# A minibinder against an ArnR1-like winged helix-turn-helix protein

The binder covers an exposed β-strand edge and the neighbouring surface of the ArnR1-like winged helix-turn-helix domain-containing protein from a Thermoprotei archaeon. This patch has a run of hydrophobic side chains bordered by mostly basic residues. The 63-residue minibinder pairs its first strand with the edge and sets a helix on either side.

Target sequence: MVSRLDAKDGRILYVLKVLKQHGLVRVRESLIHKIFYYITRDKLSVKFDFYDNVKFSYEIRERLEKLCERGYIRRIFLVARLGGVYIPLYSITEKGLEYLERRERLSKKDARIIEKFISKVAKKKSFRE

Starting binder: MKTKEEMKKELIEEASELAKEYPPETDIVAIHTDEKGGIIAGINATEEKLKELAKEFGVKIDL

Modelled complex:
């Protein structure tokens, strides 16, 4: 039996779950970084460090890689129209959703922060990109 | 729990859902990894493109 993920991994999975609930089933890595960029500083109980200019967290990238390796999320690649460029999209798997339901101990405060922010921005095309 | 065949079917289904959003000739490749190893599936992707992605992400596959 796989042991519990840590609180940061749980928040990443929860963000993907809430995005899926809003119809954003497969998302670019940059959207995940951007969401945490805006909610992590003074809102969430967990903190990610960012390169502010590009809204990028090396820790988030590393955690996404490990979540993929363990089957909680997966990658789907879209080839750009001109060819040769693969654009990875991330989606939560059934294993990831089961983890959230049965093992994740996400605080009500953090869940509300994630839900409220995503519901605010999910329909904004400029943010989703 | 899931066999490789079941997971490959899931990947094709998810790639097919994404393909509905793009022109029919769009190359789409899905990769899943877990403790059992890796599985890759594609829509319109050539065997060469599948091998390239498998190599890049360290996935050993049978095509």

All structures and binding effects described here are computational estimates, and confirming them would take experiments. Each step makes one or two swaps in the incumbent, the best design so far, and swaps carry forward only when the variant replaces it.

Step 1. K49I and F57Y change the binder's second helix, where Lys49 rests on target Tyr86 and Phe57 on target Arg75 and Phe77. The variant is predicted to bind much more tightly and becomes the incumbent. Ile49 now meets target Val79, while Tyr57 keeps both of the old ring's partners. A better hydrophobic match at Val79 may contribute, but neither swap is tested alone.

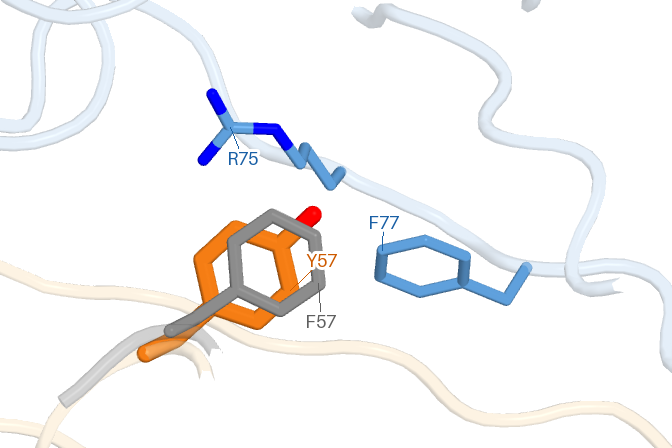
F57Y beside target Arg75 and Phe77, with the old side chain gray, the new one orange and target residues blue. Only one of the repeated predictions is pictured each time, with dashes for its possible hydrogen bonds; some don't hold up in repeat predictions, and the text doesn't count them.

Step 2. L11W enlarges a first-helix residue lying against target Arg74, and E35D shortens a loop residue salt-bridged to target Lys95. Computed binding goes down sharply, and both swaps are dropped. The binder cannot be placed reliably, so its new contacts are unknown. Tryptophan may crowd Arg74, or aspartate may fall short of Lys95.

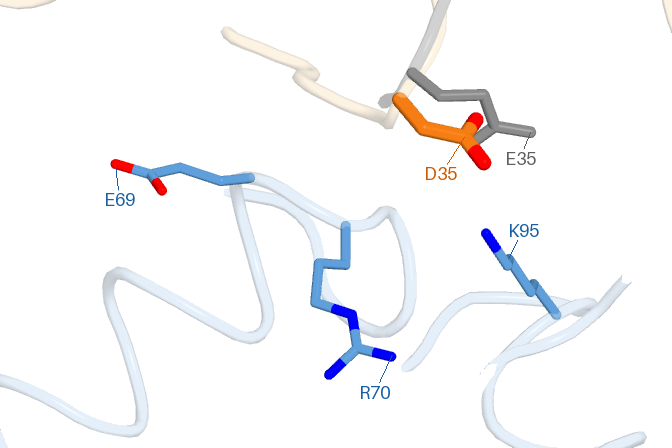
E35D with target Glu69, Arg70 and Lys95.

Step 3. A45V adds bulk at binder Ala45, a loop residue with no lasting target contact. The modelled interface deteriorates, and the incumbent stays. Val45 also finds no partner; elsewhere, binder Ile49 gains target Tyr86 and binder Leu18 loses target Ile76. This suggests a small shift in how the binder sits, though the cause of the decline is unclear.

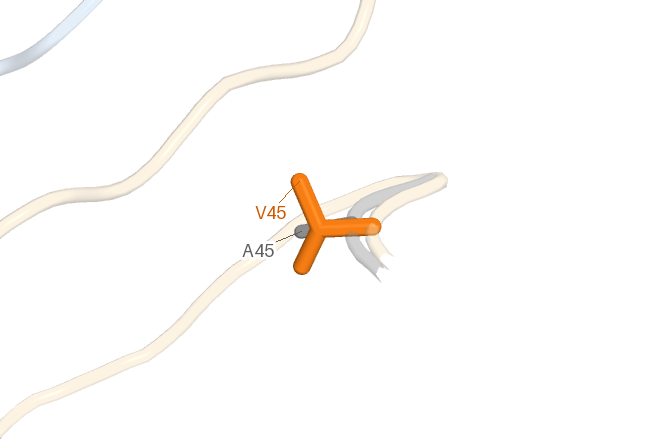
A45V, with no target residue near enough to draw.

Step 4. L18K and V29I come together. Binder Leu18 nestles among target Arg26, Ile76, Leu78 and Leu89, and the backbone of binder Val29 hydrogen-bonds to that of target Phe77. The variant is predicted to bind far more weakly and is discarded. No dependable bound structure emerges. A lysine in a largely nonpolar site beside an arginine is a plausible cause, although Ile29 may share the blame.

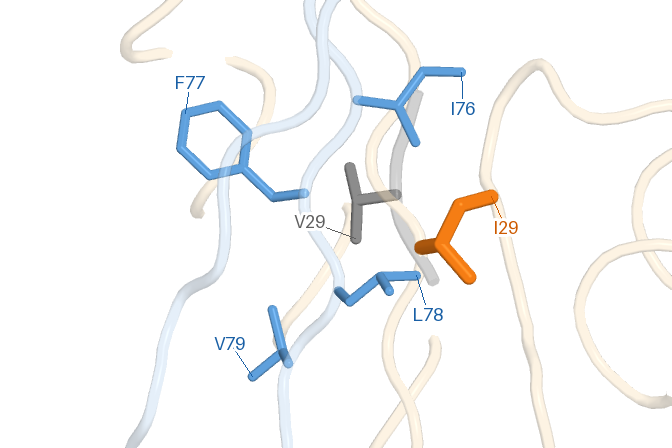
V29I with target Ile76, Phe77, Leu78 and Val79.

Step 5. I28V trims a carbon from binder Ile28, a first-strand residue touching target Leu78. Computed binding is essentially unchanged, so the incumbent keeps isoleucine. Val28 only grazes target Ile76, Phe77 and Leu78, which suggests that close packing from this position adds little.

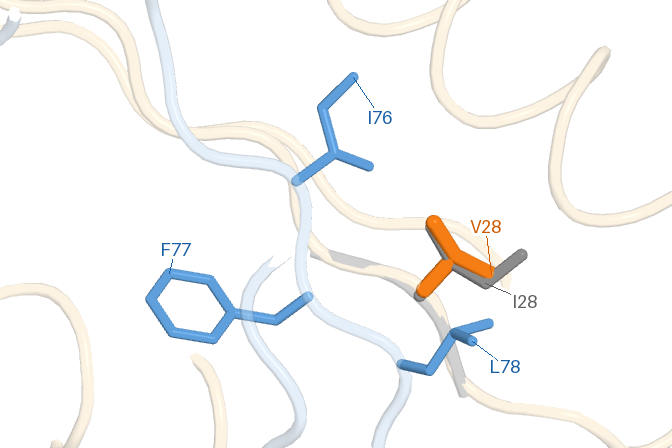
I28V with target Ile76, Phe77 and Leu78.

Step 6. V29Y and I31A alter the same binder strand. Val29 and Ile31 pair with the backbones of target Phe77 and Arg75 respectively, and Ile31 also leans on Phe77. The modelled interface deteriorates severely, and neither swap is kept. The binder's position becomes uncertain. Backbone pairing depends on side chains fitting, so tyrosine may be too large here, or alanine may leave a gap beside Phe77.

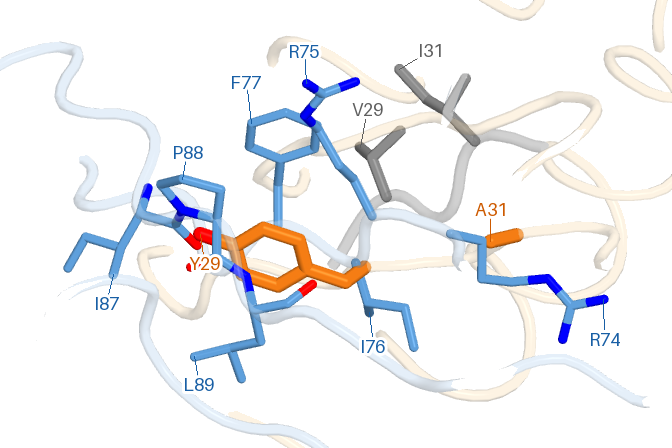
V29Y and I31A overlaid on the earlier design's pose, with target residues including Arg75, Ile76 and Phe77.

Step 7. E10S replaces binder Glu10, which forms a salt bridge with target Arg74 but lies near the like-charged target Glu94. I49L reshapes the binder's contact with target Val79. Computed binding goes down steeply, leaving the incumbent in place. Ser10 has no stable partner, whereas Leu49 retains Val79 and adds target Tyr86. The lost salt bridge seems the likelier cause, though the pair does not isolate it.

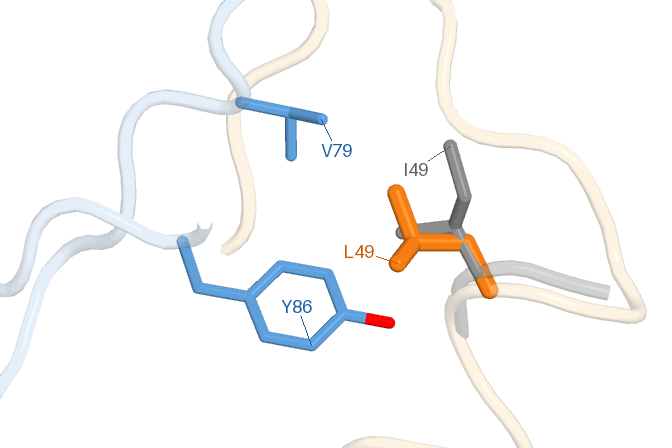
I49L with target Val79 and Tyr86.

Step 8. L18I moves the branch point of binder Leu18, which contacts target Arg26, Ile76, Leu78 and Leu89. H32L replaces binder His32, which sits against target Gly71, Arg74 and Thr93 and hydrogen-bonds to Arg74. This design is predicted to bind much more weakly and is set aside. Its placement is too uncertain to read contacts from. Leucine cannot make histidine's side-chain hydrogen bond, and β-branched isoleucine may suit the helix less well; either could matter.

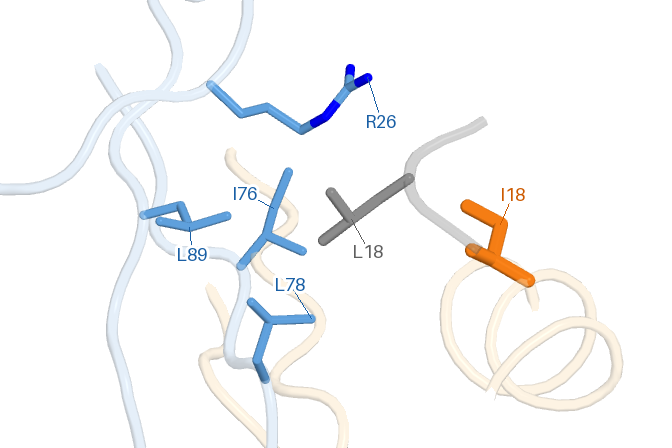
L18I overlaid on the earlier design's pose, with target Arg26, Ile76, Leu78 and Leu89.

Step 9. T26I changes a binder loop residue that just brushes target Leu78, and E56K reverses a second-helix charge with no regular target partner. The modelled interface improves, making this the incumbent. Ile26 settles against Leu78, while binder Asp27 and Ile28 lose their packing with target Val79 and Leu78 respectively. Lys56 remains unengaged. The gain may come from the new hydrophobic contact, from an indirect charge effect, or from both.

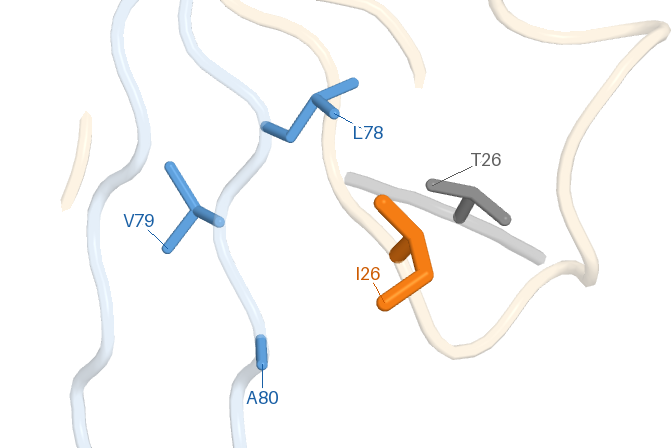
T26I with target Leu78, Val79 and Ala80.

Step 10. D27E lengthens binder Asp27, which pairs with the backbone of target Val79 and forms a salt bridge with target Arg81. N44T alters a loop residue at the fringe of that arginine. Computed binding holds about level, and the incumbent stands. Glu27 keeps both bonds and also lies against Arg81, Thr44 stays marginal, and binder Ile49 and Glu52 reach target Tyr86. The extra contacts bring no evident net benefit.

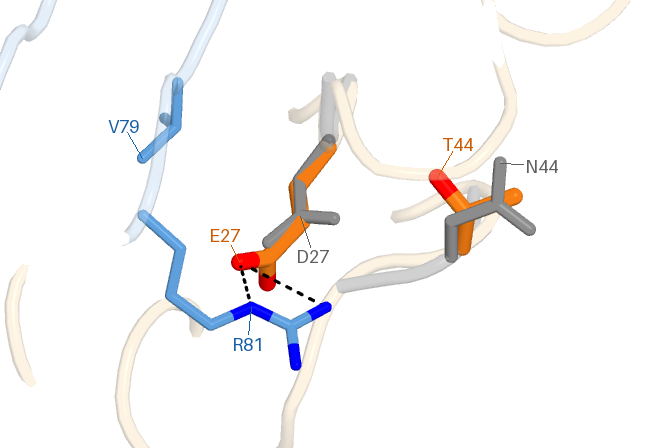
D27E and N44T with target Val79 and Arg81.

Step 11. V29M and A30R put long side chains on the binder's first strand, where Val29 pairs with target Phe77 and Ala30 sits against target Ile76. The modelled interface deteriorates greatly, and the swaps are dropped. The binder adopts a different pose, with neither new residue holding on to the target. Arginine probably fits poorly in alanine's small nonpolar space, although methionine may also disturb the pairing.

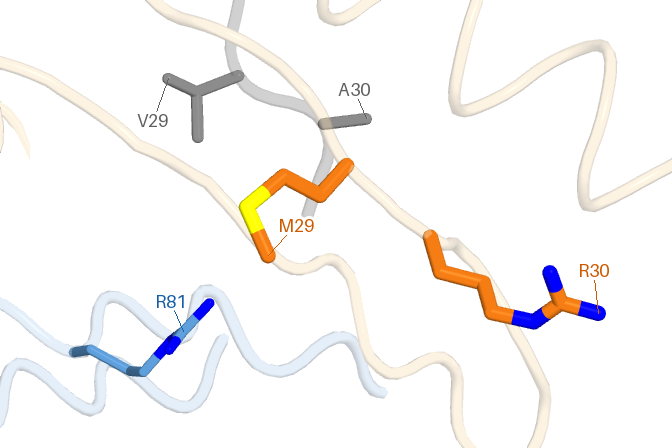
V29M and A30R with target Arg81, the earlier binder superimposed on the variant.

Step 12. I39T makes binder Ile39 smaller and more polar, at a second-strand position without persistent target contact. Computed binding goes up, and the variant takes over as incumbent. Thr39 does not engage the target either, so the contacts leave the gain unexplained. An effect on the binder's own fold is possible.

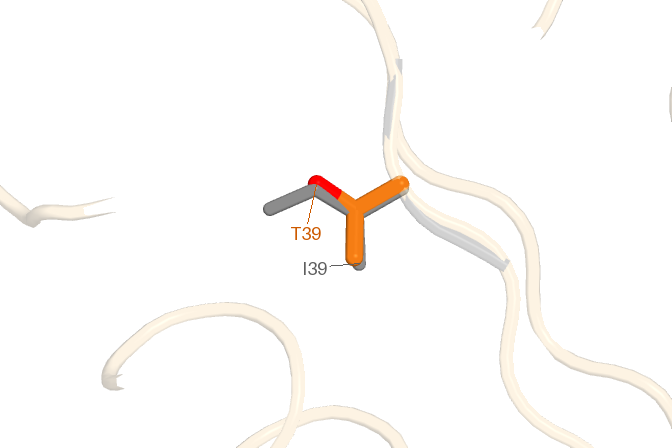
I39T, with no target residue close enough to show.

Step 13. I26M replaces binder Ile26, which in the incumbent covers target Leu78 and Ala80. The variant is predicted to bind more weakly, so isoleucine stays. Met26 only skims target Leu78 and Val79. Binder Asp27 and Ile28 regain their earlier packing, but binder Glu14 loses a salt bridge to target Arg26. Compact, nonpolar isoleucine appears to fill this spot better than flexible methionine.

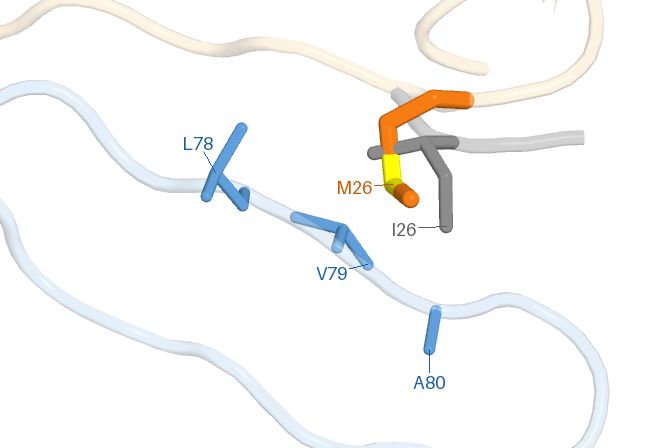
I26M with target Leu78, Val79 and Ala80.

Step 14. E14M and I28L are combined. Binder Glu14 forms salt bridges with target Arg26 and Arg74, hydrogen-bonds to Ser91 and touches Ile76; binder Ile28 makes only glancing contact with the target strand. Computed binding goes down by a wide margin, and the incumbent remains. Met14 lies against Arg74 and Ile76 without the polar bonds. Leu28 reaches target Leu78 as binder Leu18 loses it, and binder Asn44 loses a hydrogen bond to target Arg81. Removing the glutamate's network is probably the main cost, but Leu28 may contribute.

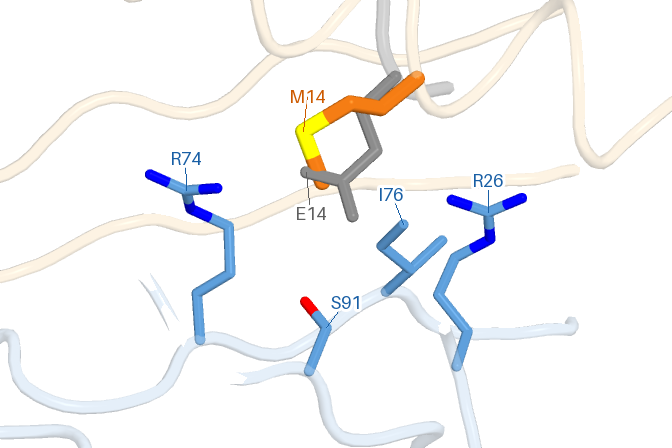
E14M with target Arg26, Arg74, Ile76 and Ser91.

Step 15. A30Q and T33K enlarge two binder strand residues. Ala30 touches target Ile76, and Thr33 hydrogen-bonds to the backbones of target Cys68 and Gly71. The design is predicted to bind far more weakly and is not kept. There is no trustworthy model of the complex. Glutamine may crowd Ile76, and lysine is unlikely to reproduce threonine's short-range bond to Cys68.

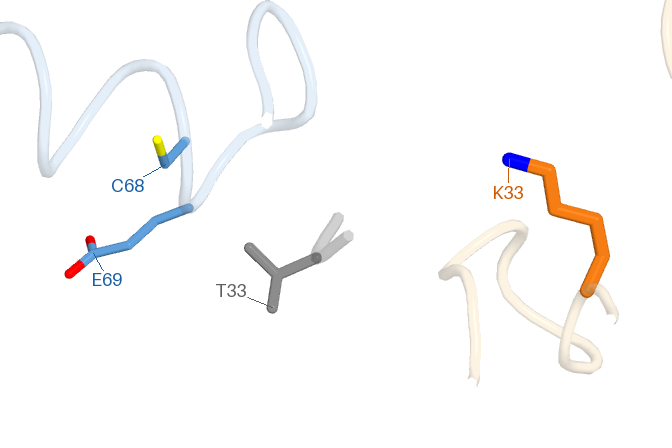
T33K overlaid on the earlier design's pose, with target Cys68 and Glu69.

Step 16. D27G removes the side chain of binder Asp27, which is salt-bridged to target Arg81 and backbone-paired with target Val79. A45V again enlarges the unengaged binder Ala45. The modelled interface is about as good as before, and the incumbent is retained. Gly27 keeps only the backbone bond, and binder Asn44 also lets go of Arg81. Val45 now meets Val79, unlike in step 3, and binder Ile49 adds target Gly83 and Tyr86. The new packing may offset the lost polar contacts.

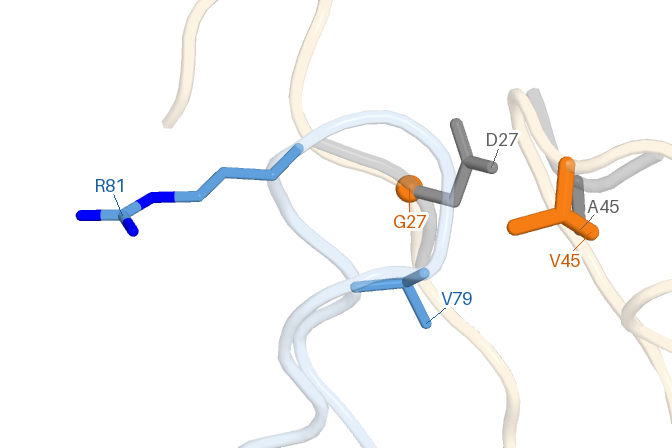
D27G and A45V with target Val79 and Arg81.

The best design is the incumbent from step 12, carrying T26I, I39T, K49I, E56K and F57Y. It is predicted to bind much more tightly than the starting binder, and its interface is modelled with confidence.

Final binder: MKTKEEMKKELIEEASELAKEYPPEIDIVAIHTDEKGGTIAGINATEEILKELAKKYGVKIDL

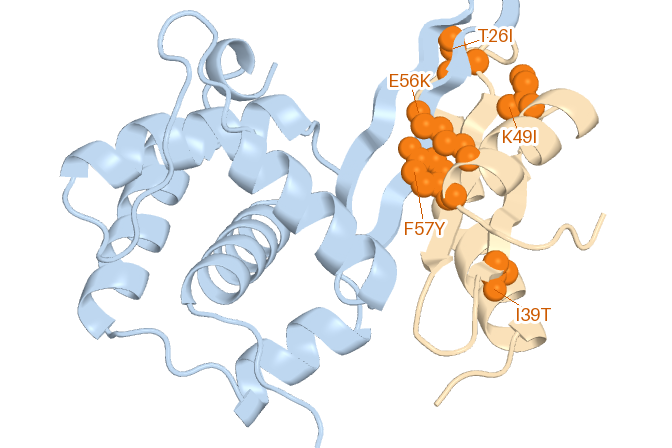
The final complex, with the target pale blue, the binder pale orange and side chains that differ from the start as orange spheres.

The predictions favor a binder whose strand pairs with the target's edge, joining the backbones of binder positions 27, 29, 31 and 33 to target Val79, Phe77, Arg75 and Gly71. They favor keeping compact, nonpolar Val29, Ala30 and Ile31 in that strand, followed by polar His32 and Thr33. Every variant touching this stretch loses much of its computed binding, though each carries two swaps. Binder positions 27 and 28 accept some changes.

Around the strand, the models prefer hydrophobic cover: binder Leu18 on target Ile76 and Leu78, binder Ile26 on target Leu78 and Ala80, binder Ile49 on target Val79, and binder Leu53 and aromatic Tyr57 on target Phe77. Acidic binder Glu10 and Glu14 both complement target Arg74, with Glu14 also reaching target Arg26, while binder Glu35 meets target Lys95. The predictions argue against neutralizing Glu10 or Glu14, placing a positive charge at binder position 18, using methionine at 26, or adding bulk at 29 and 30.